Client: The target is a rhodanese domain-containing protein: MGFLDFIFGTKKRQVQDFLDNGAVVLDVRTQREWDKGHIENSKHIPLDDLHNHVNELKQMNKPFVVCCESGIRSAKAAKFLNLNNIEATNGGGWVGLSKKL

The starting nanobody is: QVQLVESGGRLVQTGGSLRLSCAASGDVPSIKTVGWFRQAPGKEREFVAAILLRLGLIYYADSVAGRFTISRDNAKNTVALQMNSLKPEDTAIYYCAADLRDTYDGPYDYWGQGTQVTVSS

In silico complex, binder last:
Amino acid sequence: MGFLDFIFGTKKRQVQDFLDNGAVVLDVRTQREWDKGHIENSKHIPLDDLHNHVNELKQMNKPFVVCCESGIRSAKAAKFLNLNNIEATNGGGWVGLSKKL
Amino acid sequence: QVQLVESGGRLVQTGGSLRLSCAASGDVPSIKTVGWFRQAPGKEREFVAAILLRLGLIYYADSVAGRFTISRDNAKNTVALQMNSLKPEDTAIYYCAADLRDTYDGPYDYWGQGTQVTVSS
């Protein structure tokens, strides 16, 4: 109970802290997935193309909450962005993330 | 109750663009979902796009995905449908619909009268 509740609670607080600091929602799903539906006003860059957008994202000077379908691709994207000095956190699946916004 | 009025339907050429608007009046704060539907001659009414207003979730039918964009203007109580890369198959009466639930796949309670979109070859 305690440790897992702490871990999940810390994750929710981290996403909320990012949003409170003006984070942009970044959806890293494929173009086909995005075209079928997404969060209003989110930014879209497929994971496989993300490396081509590092300078663009740095110029935005915003933290990012990254989402995908289930959280796996968004975890990879968040790690990549942080390694490139872009503040990012994993927001999980896009439908679930919409409920936190 | 809620009233919906569509506007913007007209004749355009294949490959063209058109923007439809849906104005809501009445008990607007109770609206949770706005959708666009269309009905071509001899066909059943079909889903086009929806926005869940509180959740900010947007959905599109496969036939329009990537070509149509739904958006809203809360200050004007309007929802728009930007239609790009239009095809003759998009010819239909387009209806705006509103629902009081946070789902897009249920029956909608309120409907506009429709606006005709015709796409010529």
């Amino acid at each position: 109970m305690g440790f897992l509740d702490f871990i999940f609670g810390t994750k929710k607080r981290q996403v909320q802290d990012f949003l409170d600091n003006g984070a942009v929602v970044l959806d890293v799903r494929t173009q086909r997935e995005w075209d079928k539906g997404h969060i209003e006003n989110s930014k879209h860059i497929p994971l496989d193309d993300l490396h081509n957008h590092v300078n663009e994202l740095k110029q935005m000077n915003k933290p990012f909450v990254v989402c995908c379908e289930s959280g796996i691709r968004s975890a990879k994207a968040a790690k990549f962005l942080n390694l490139n000095n872009i503040e990012a956190t994993n927001g999980g699946g896009w439908v679930g993330l919409s409920k936190k916004l | 109750q809620v009233q919906l009025v569509e506007s913007g339907g007209r004749l355009v050429q294949t490959g063209g663009s058109l923007r439809l608007s849906c104005a809501a009046s009445g008990d607007v704060p109770s609206i949770k979902t706005v959708g666009w539907f269309r009905q071509a001659p001899g066909k059943e009414r079909e889903f086009v796009a929806a926005i869940l207003l509180r959740l900010g979730l947007i959905y599109y039918a496969d036939s329009v995905a990537g070509r149509f964009t739904i958006s809203r203007d809360n200050a004007k109580n309007t929802v728009a449908l930007q239609m790009n890369s239009l095809k003759p198959e998009d010819t239909a009466i387009y209806y705006c619909a509103a629902d009081l639930r946070d789902t897009y796949d249920g029956p909608y309670d309120y409907w506009g009268q429709g606006t005709q979109v015709t796409v010529s070859s």

Consultant: Every structure and effect discussed here is a prediction, and none rests on a binding measurement.

Client: Numbering sequentially along each chain, the first mutant is K32R in the binder's CDR1, where Lys32 has no steady contact with the target. What happens?

Consultant: Predicted binding is weaker. Arg32 makes no lasting contact either, so the contacts don't explain the loss. The starting design remains the template, the best design so far, on which each mutant is built.

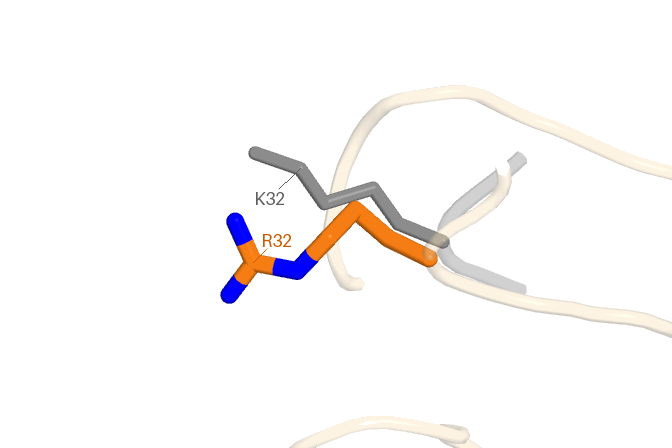
K32R, with the old side chain gray and the new one orange; target residues, blue in close-ups, are too distant to appear here. Each close-up shows one of several predicted models, with close polar atoms joined by dashes; the text counts only contacts that most of the models share.

Client: What about L55F in CDR2? Leu55 rests against Lys99 on a target helix.

Consultant: This mutant is predicted to bind more strongly and becomes the template. Phe55 lies against the same lysine, and its flat ring may cover the hydrocarbon part of that side chain better than leucine does.

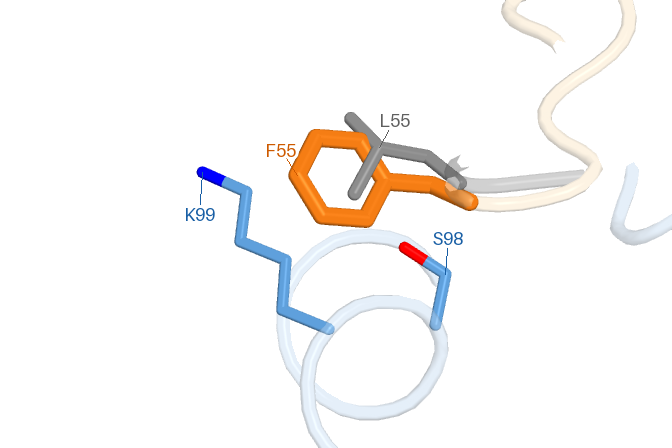
L55F beside target Ser98 and Lys99.

Client: I51P and Y59W come together in CDR2. Ile51 grazes target Glu40, and Tyr59 leans on target Trp94.

Consultant: Predicted binding is far weaker, so neither is kept. The mutant has no reliable placement on the target from which to read contacts. Proline could distort the backbone, or tryptophan could be too bulky, but their effects can't be separated.

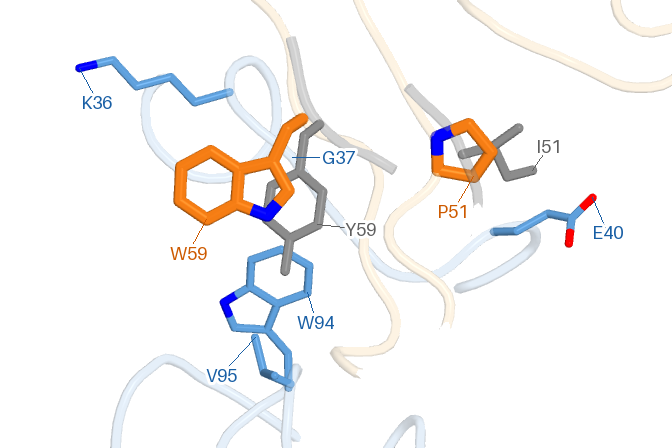
I51P and Y59W, overlaid on the template's pose, near target Glu40, Trp94 and Val95.

Client: And F55E with I58H? Phe55 meets target Lys99, while Ile58, also in CDR2, touches target Glu40 and forms a backbone hydrogen bond with target His38.

Consultant: The pair gives much weaker predicted binding and is dropped. No binding arrangement emerges with confidence. Glutamate might seem a natural partner for lysine, but both substitutions replace hydrophobic side chains with polar ones, and either could be responsible.

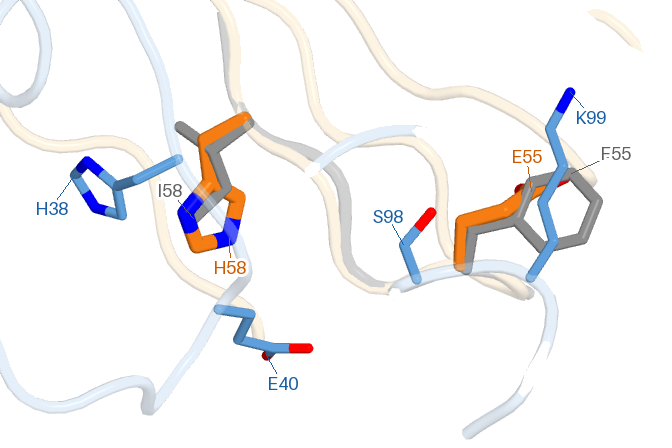
F55E and I58H, superimposed on the template's pose, with target His38, Glu40, Ser98 and Lys99.

Client: How does L57V fare? In CDR2, Leu57 nestles against the target's helical residues Trp94, Val95 and Ser98.

Consultant: Binding is predicted to be far weaker, and Leu57 stays. Valine still reaches target Trp94 but loses Val95 and Ser98. It is hydrophobic too, so this patch probably depends on leucine's length and shape as well as its oily character.

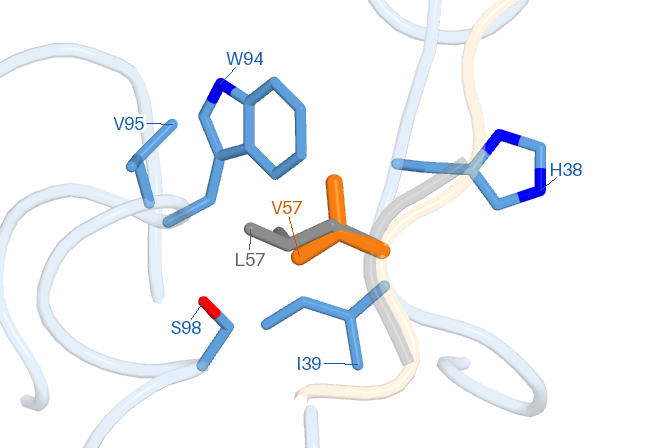
L57V facing target Trp94, Val95 and Ser98.

Client: What if that leucine, with the same partners, undergoes L57E?

Consultant: Predicted binding is again much weaker, leaving the template unchanged. Where this mutant would sit is uncertain. A likely cause is the cost of stripping water from a charged group to place it against target Trp94 and Val95.

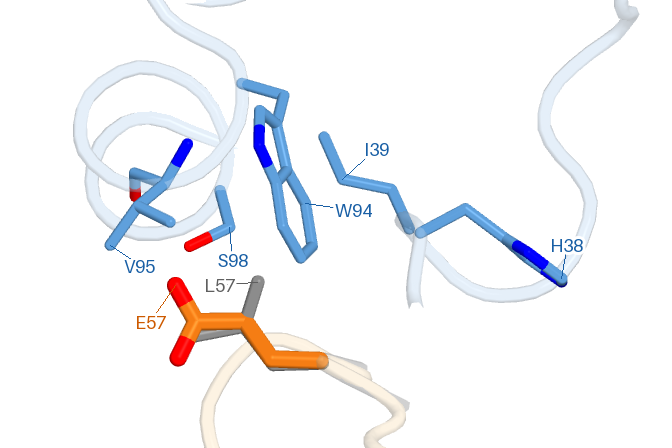
L57E, laid onto the template's pose, beside target Trp94, Val95 and Ser98.

Client: Y59L replaces the binder tyrosine that lies against target Trp94. What is the effect?

Consultant: Weaker predicted binding, so tyrosine is retained. Leu59 only brushes target Lys36, Gly37 and Trp94. It presumably lacks the reach and broad face that let tyrosine fit snugly against the tryptophan ring.

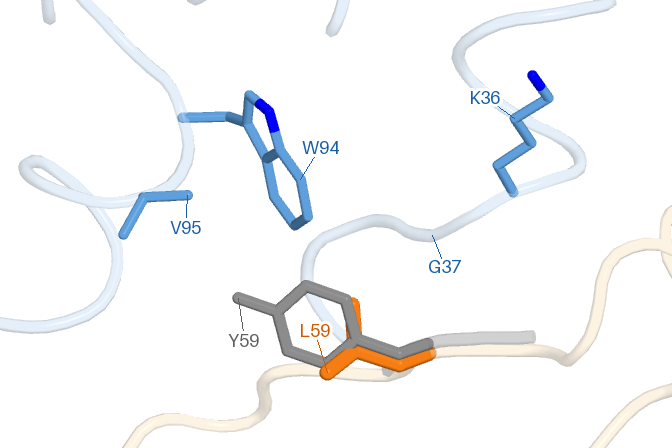
Y59L among target Lys36, Gly37, Trp94 and Val95.

Client: Then there is I58L. Ile58 bonds through its backbone to His38, on a target strand, and rests against Glu40, in a target loop.

Consultant: Predicted binding is stronger, and I58L joins L55F in the template. Leu58 preserves the hydrogen bond and the Glu40 contact, and now also packs against His38. Moving the side chain's branch one carbon outward seems to improve the fit without adding size.

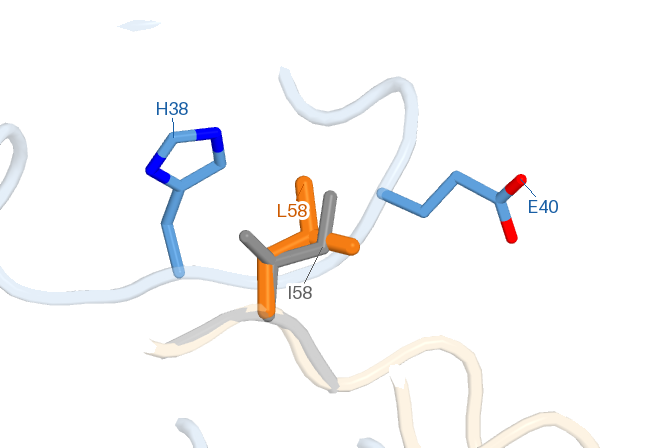
I58L alongside target His38 and Glu40.

Client: What do S30N and V34M do together? Neither Ser30 nor Val34, both in CDR1, has a stable target contact.

Consultant: Predicted binding is about the same, so the template takes neither. Asn30 and Met34 don't engage the target either, which is consistent with the lack of change.

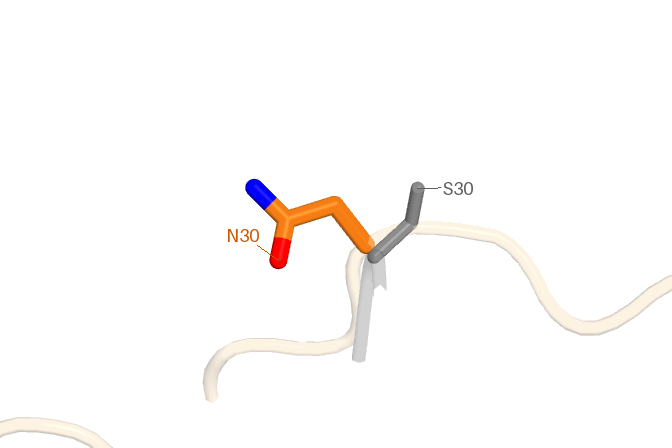
The S30N site, with no target residue near enough to show.

Client: How about Y59H, which puts a different ring where Tyr59 meets target Trp94?

Consultant: The prediction is for weaker binding, and Tyr59 stays. Histidine makes only glancing contact with target Lys36, Gly37 and Trp94. Its ring is smaller and more polar, which suggests that being aromatic is not enough here.

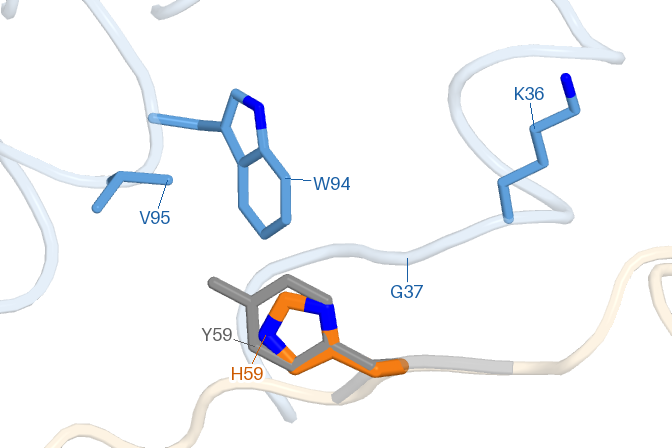
Y59H near target Lys36, Gly37, Trp94 and Val95.

Client: And Y59S, exchanging that same partner of target Trp94 for serine?

Consultant: Predicted binding is far weaker, so this is set aside. Ser59 skims target Lys36 and Gly37 and misses Trp94 altogether. A hydroxyl on a short side chain apparently cannot stand in for tyrosine's large packing surface.

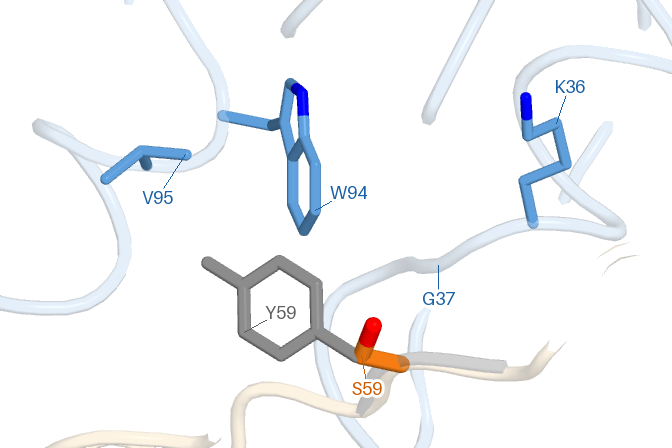
Y59S with target Lys36, Gly37, Trp94 and Val95.

Client: What does S30N do alone, given that the binder's Ser30 has no regular partner on the target?

Consultant: It leaves predicted binding essentially unchanged and is not carried forward. Asn30 finds no partner either. Since the earlier pair was also neutral, V34M appears to have made little difference there.

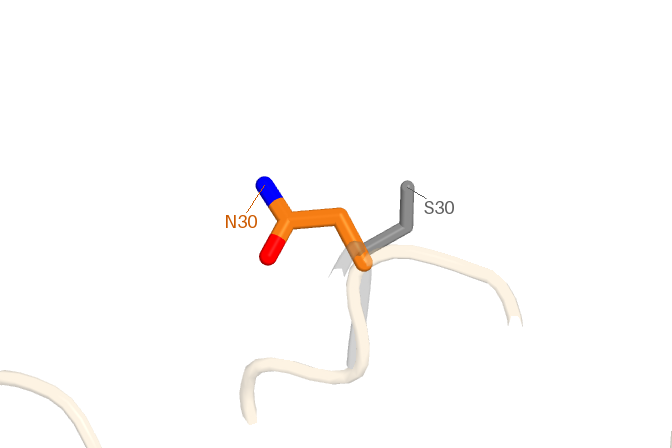
S30N in close-up, with no target residue within drawing range.

Client: Another mutant combines V34M in CDR1 with D99S in CDR3. Neither the binder's Val34 nor its Asp99 holds a contact with the target.

Consultant: Binding is predicted to be stronger, and both substitutions enter the template. Met34 and Ser99 also lack steady target contacts, so the interface offers no explanation. The earlier neutral result with V34M points toward D99S, but without a mutant carrying D99S alone, a joint effect remains possible.

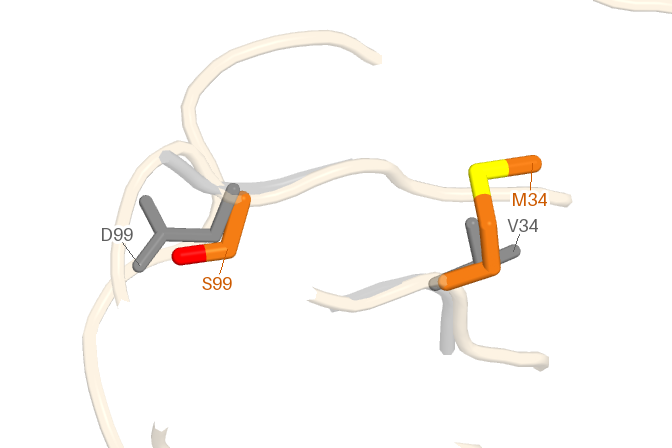
V34M and D99S, with no target residue close enough to be included.

Client: What about G56E with Y59W in CDR2? Gly56 shares a backbone hydrogen bond with target Glu40, and Tyr59 sits against target Trp94.

Consultant: Much weaker binding is predicted, and the template stands. The complex can't be modelled with confidence. Glutamate might strain a backbone shape that suits glycine, or repel target Glu40. However, both mutants containing Y59W fare badly, so tryptophan could be to blame as well.

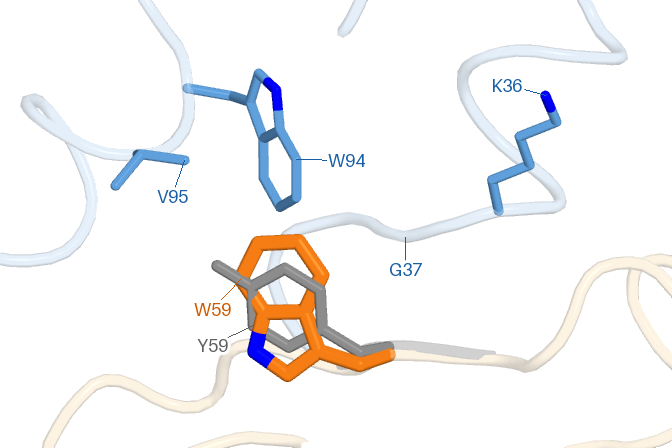
The Y59W site, overlaid on the template's pose, with target Lys36, Gly37, Trp94 and Val95.

Client: And L57W with Y59L? The binder's Leu57 covers target Trp94, Val95 and Ser98, while Tyr59 also meets Trp94.

Consultant: Predicted binding is far weaker, and neither is adopted. Trp57 contacts target Trp94 and Val95 but loses Ser98, and Leu59 only grazes target Lys36, Gly37 and Trp94. The binder's framework residue Tyr60 also stops packing against Lys36. Y59L was already unfavorable on an earlier template, and a bulky Trp57 may add to that by shifting the fit.

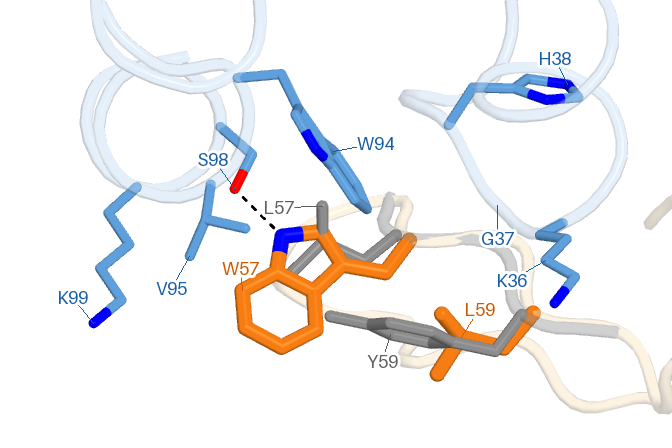
L57W and Y59L with target residues including Lys36, Trp94, Val95 and Ser98.

Client: What happens with Y59V, where valine replaces the tyrosine next to target Trp94?

Consultant: This mutant's predicted binding is weaker, so the template keeps tyrosine. Val59 lightly touches target Lys36 and Gly37 and has no contact with Trp94. It is probably too short to span the gap.

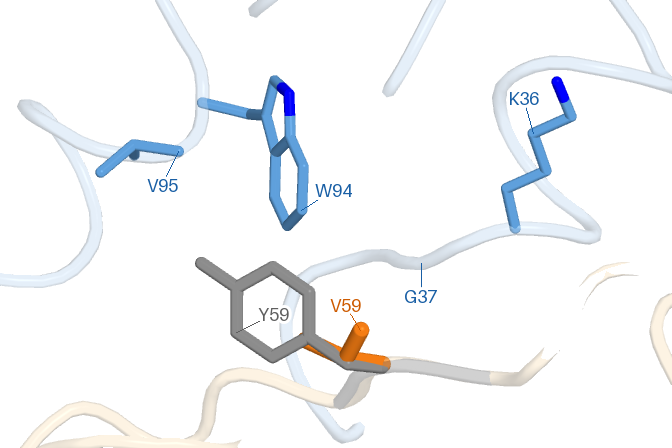
Y59V beside target Lys36, Gly37, Trp94 and Val95.

Client: Which design comes out best overall?

Consultant: The one carrying V34M, L55F, I58L and D99S. Its predicted binding is far stronger than the starting nanobody's, and its interface is modelled with confidence. Its sequence is: QVQLVESGGRLVQTGGSLRLSCAASGDVPSIKTMGWFRQAPGKEREFVAAILLRFGLLYYADSVAGRFTISRDNAKNTVALQMNSLKPEDTAIYYCAASLRDTYDGPYDYWGQGTQVTVSS

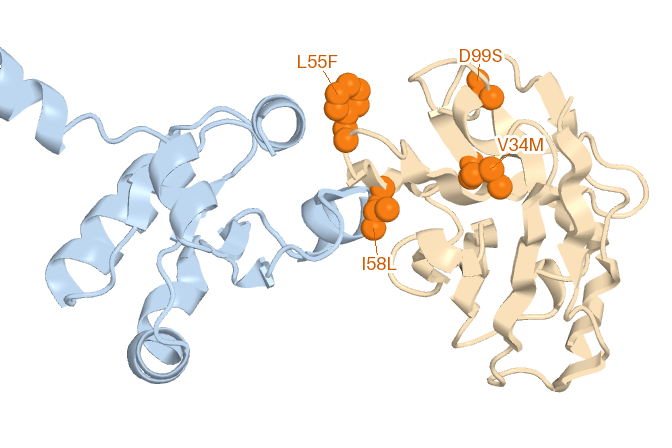
The whole final complex, with the target pale blue, the binder pale orange and the side chains that differ from the start as orange spheres.

Client: So what does this target want from a binder?

Consultant: The predictions favor an interface carried by CDR2 and the nearby framework. The backbones of binder Gly56, Leu58 and Tyr60 hydrogen-bond to those of target Glu40, His38 and Lys36, respectively. Binder Asp62 forms a salt bridge with target Lys36, as binder Arg72 does with target Glu40, and binder Ala65 rests against target Asp35 and Lys36. Those framework positions are never varied, so their preferences are untested.

Among side chains, the predictions favor phenylalanine at binder position 55 against target Lys99, leucine at 57 against target Trp94, Val95 and Ser98, leucine at 58 against target His38 and Glu40, and tyrosine at 59 against target Trp94. They also favor binder Met34 with Ser99, and Lys32 over arginine, for reasons the contacts don't reveal.

They argue against shortening or charging binder Leu57, and against smaller replacements for Tyr59. Proline at 51, glutamate at 55 or 56, histidine at 58 and tryptophan at 57 or 59 also warrant caution, though each appears only in a double mutant. At this interface, the shape of a hydrophobic side chain seems to matter, because even close relatives such as leucine, isoleucine and valine are not interchangeable in the predictions.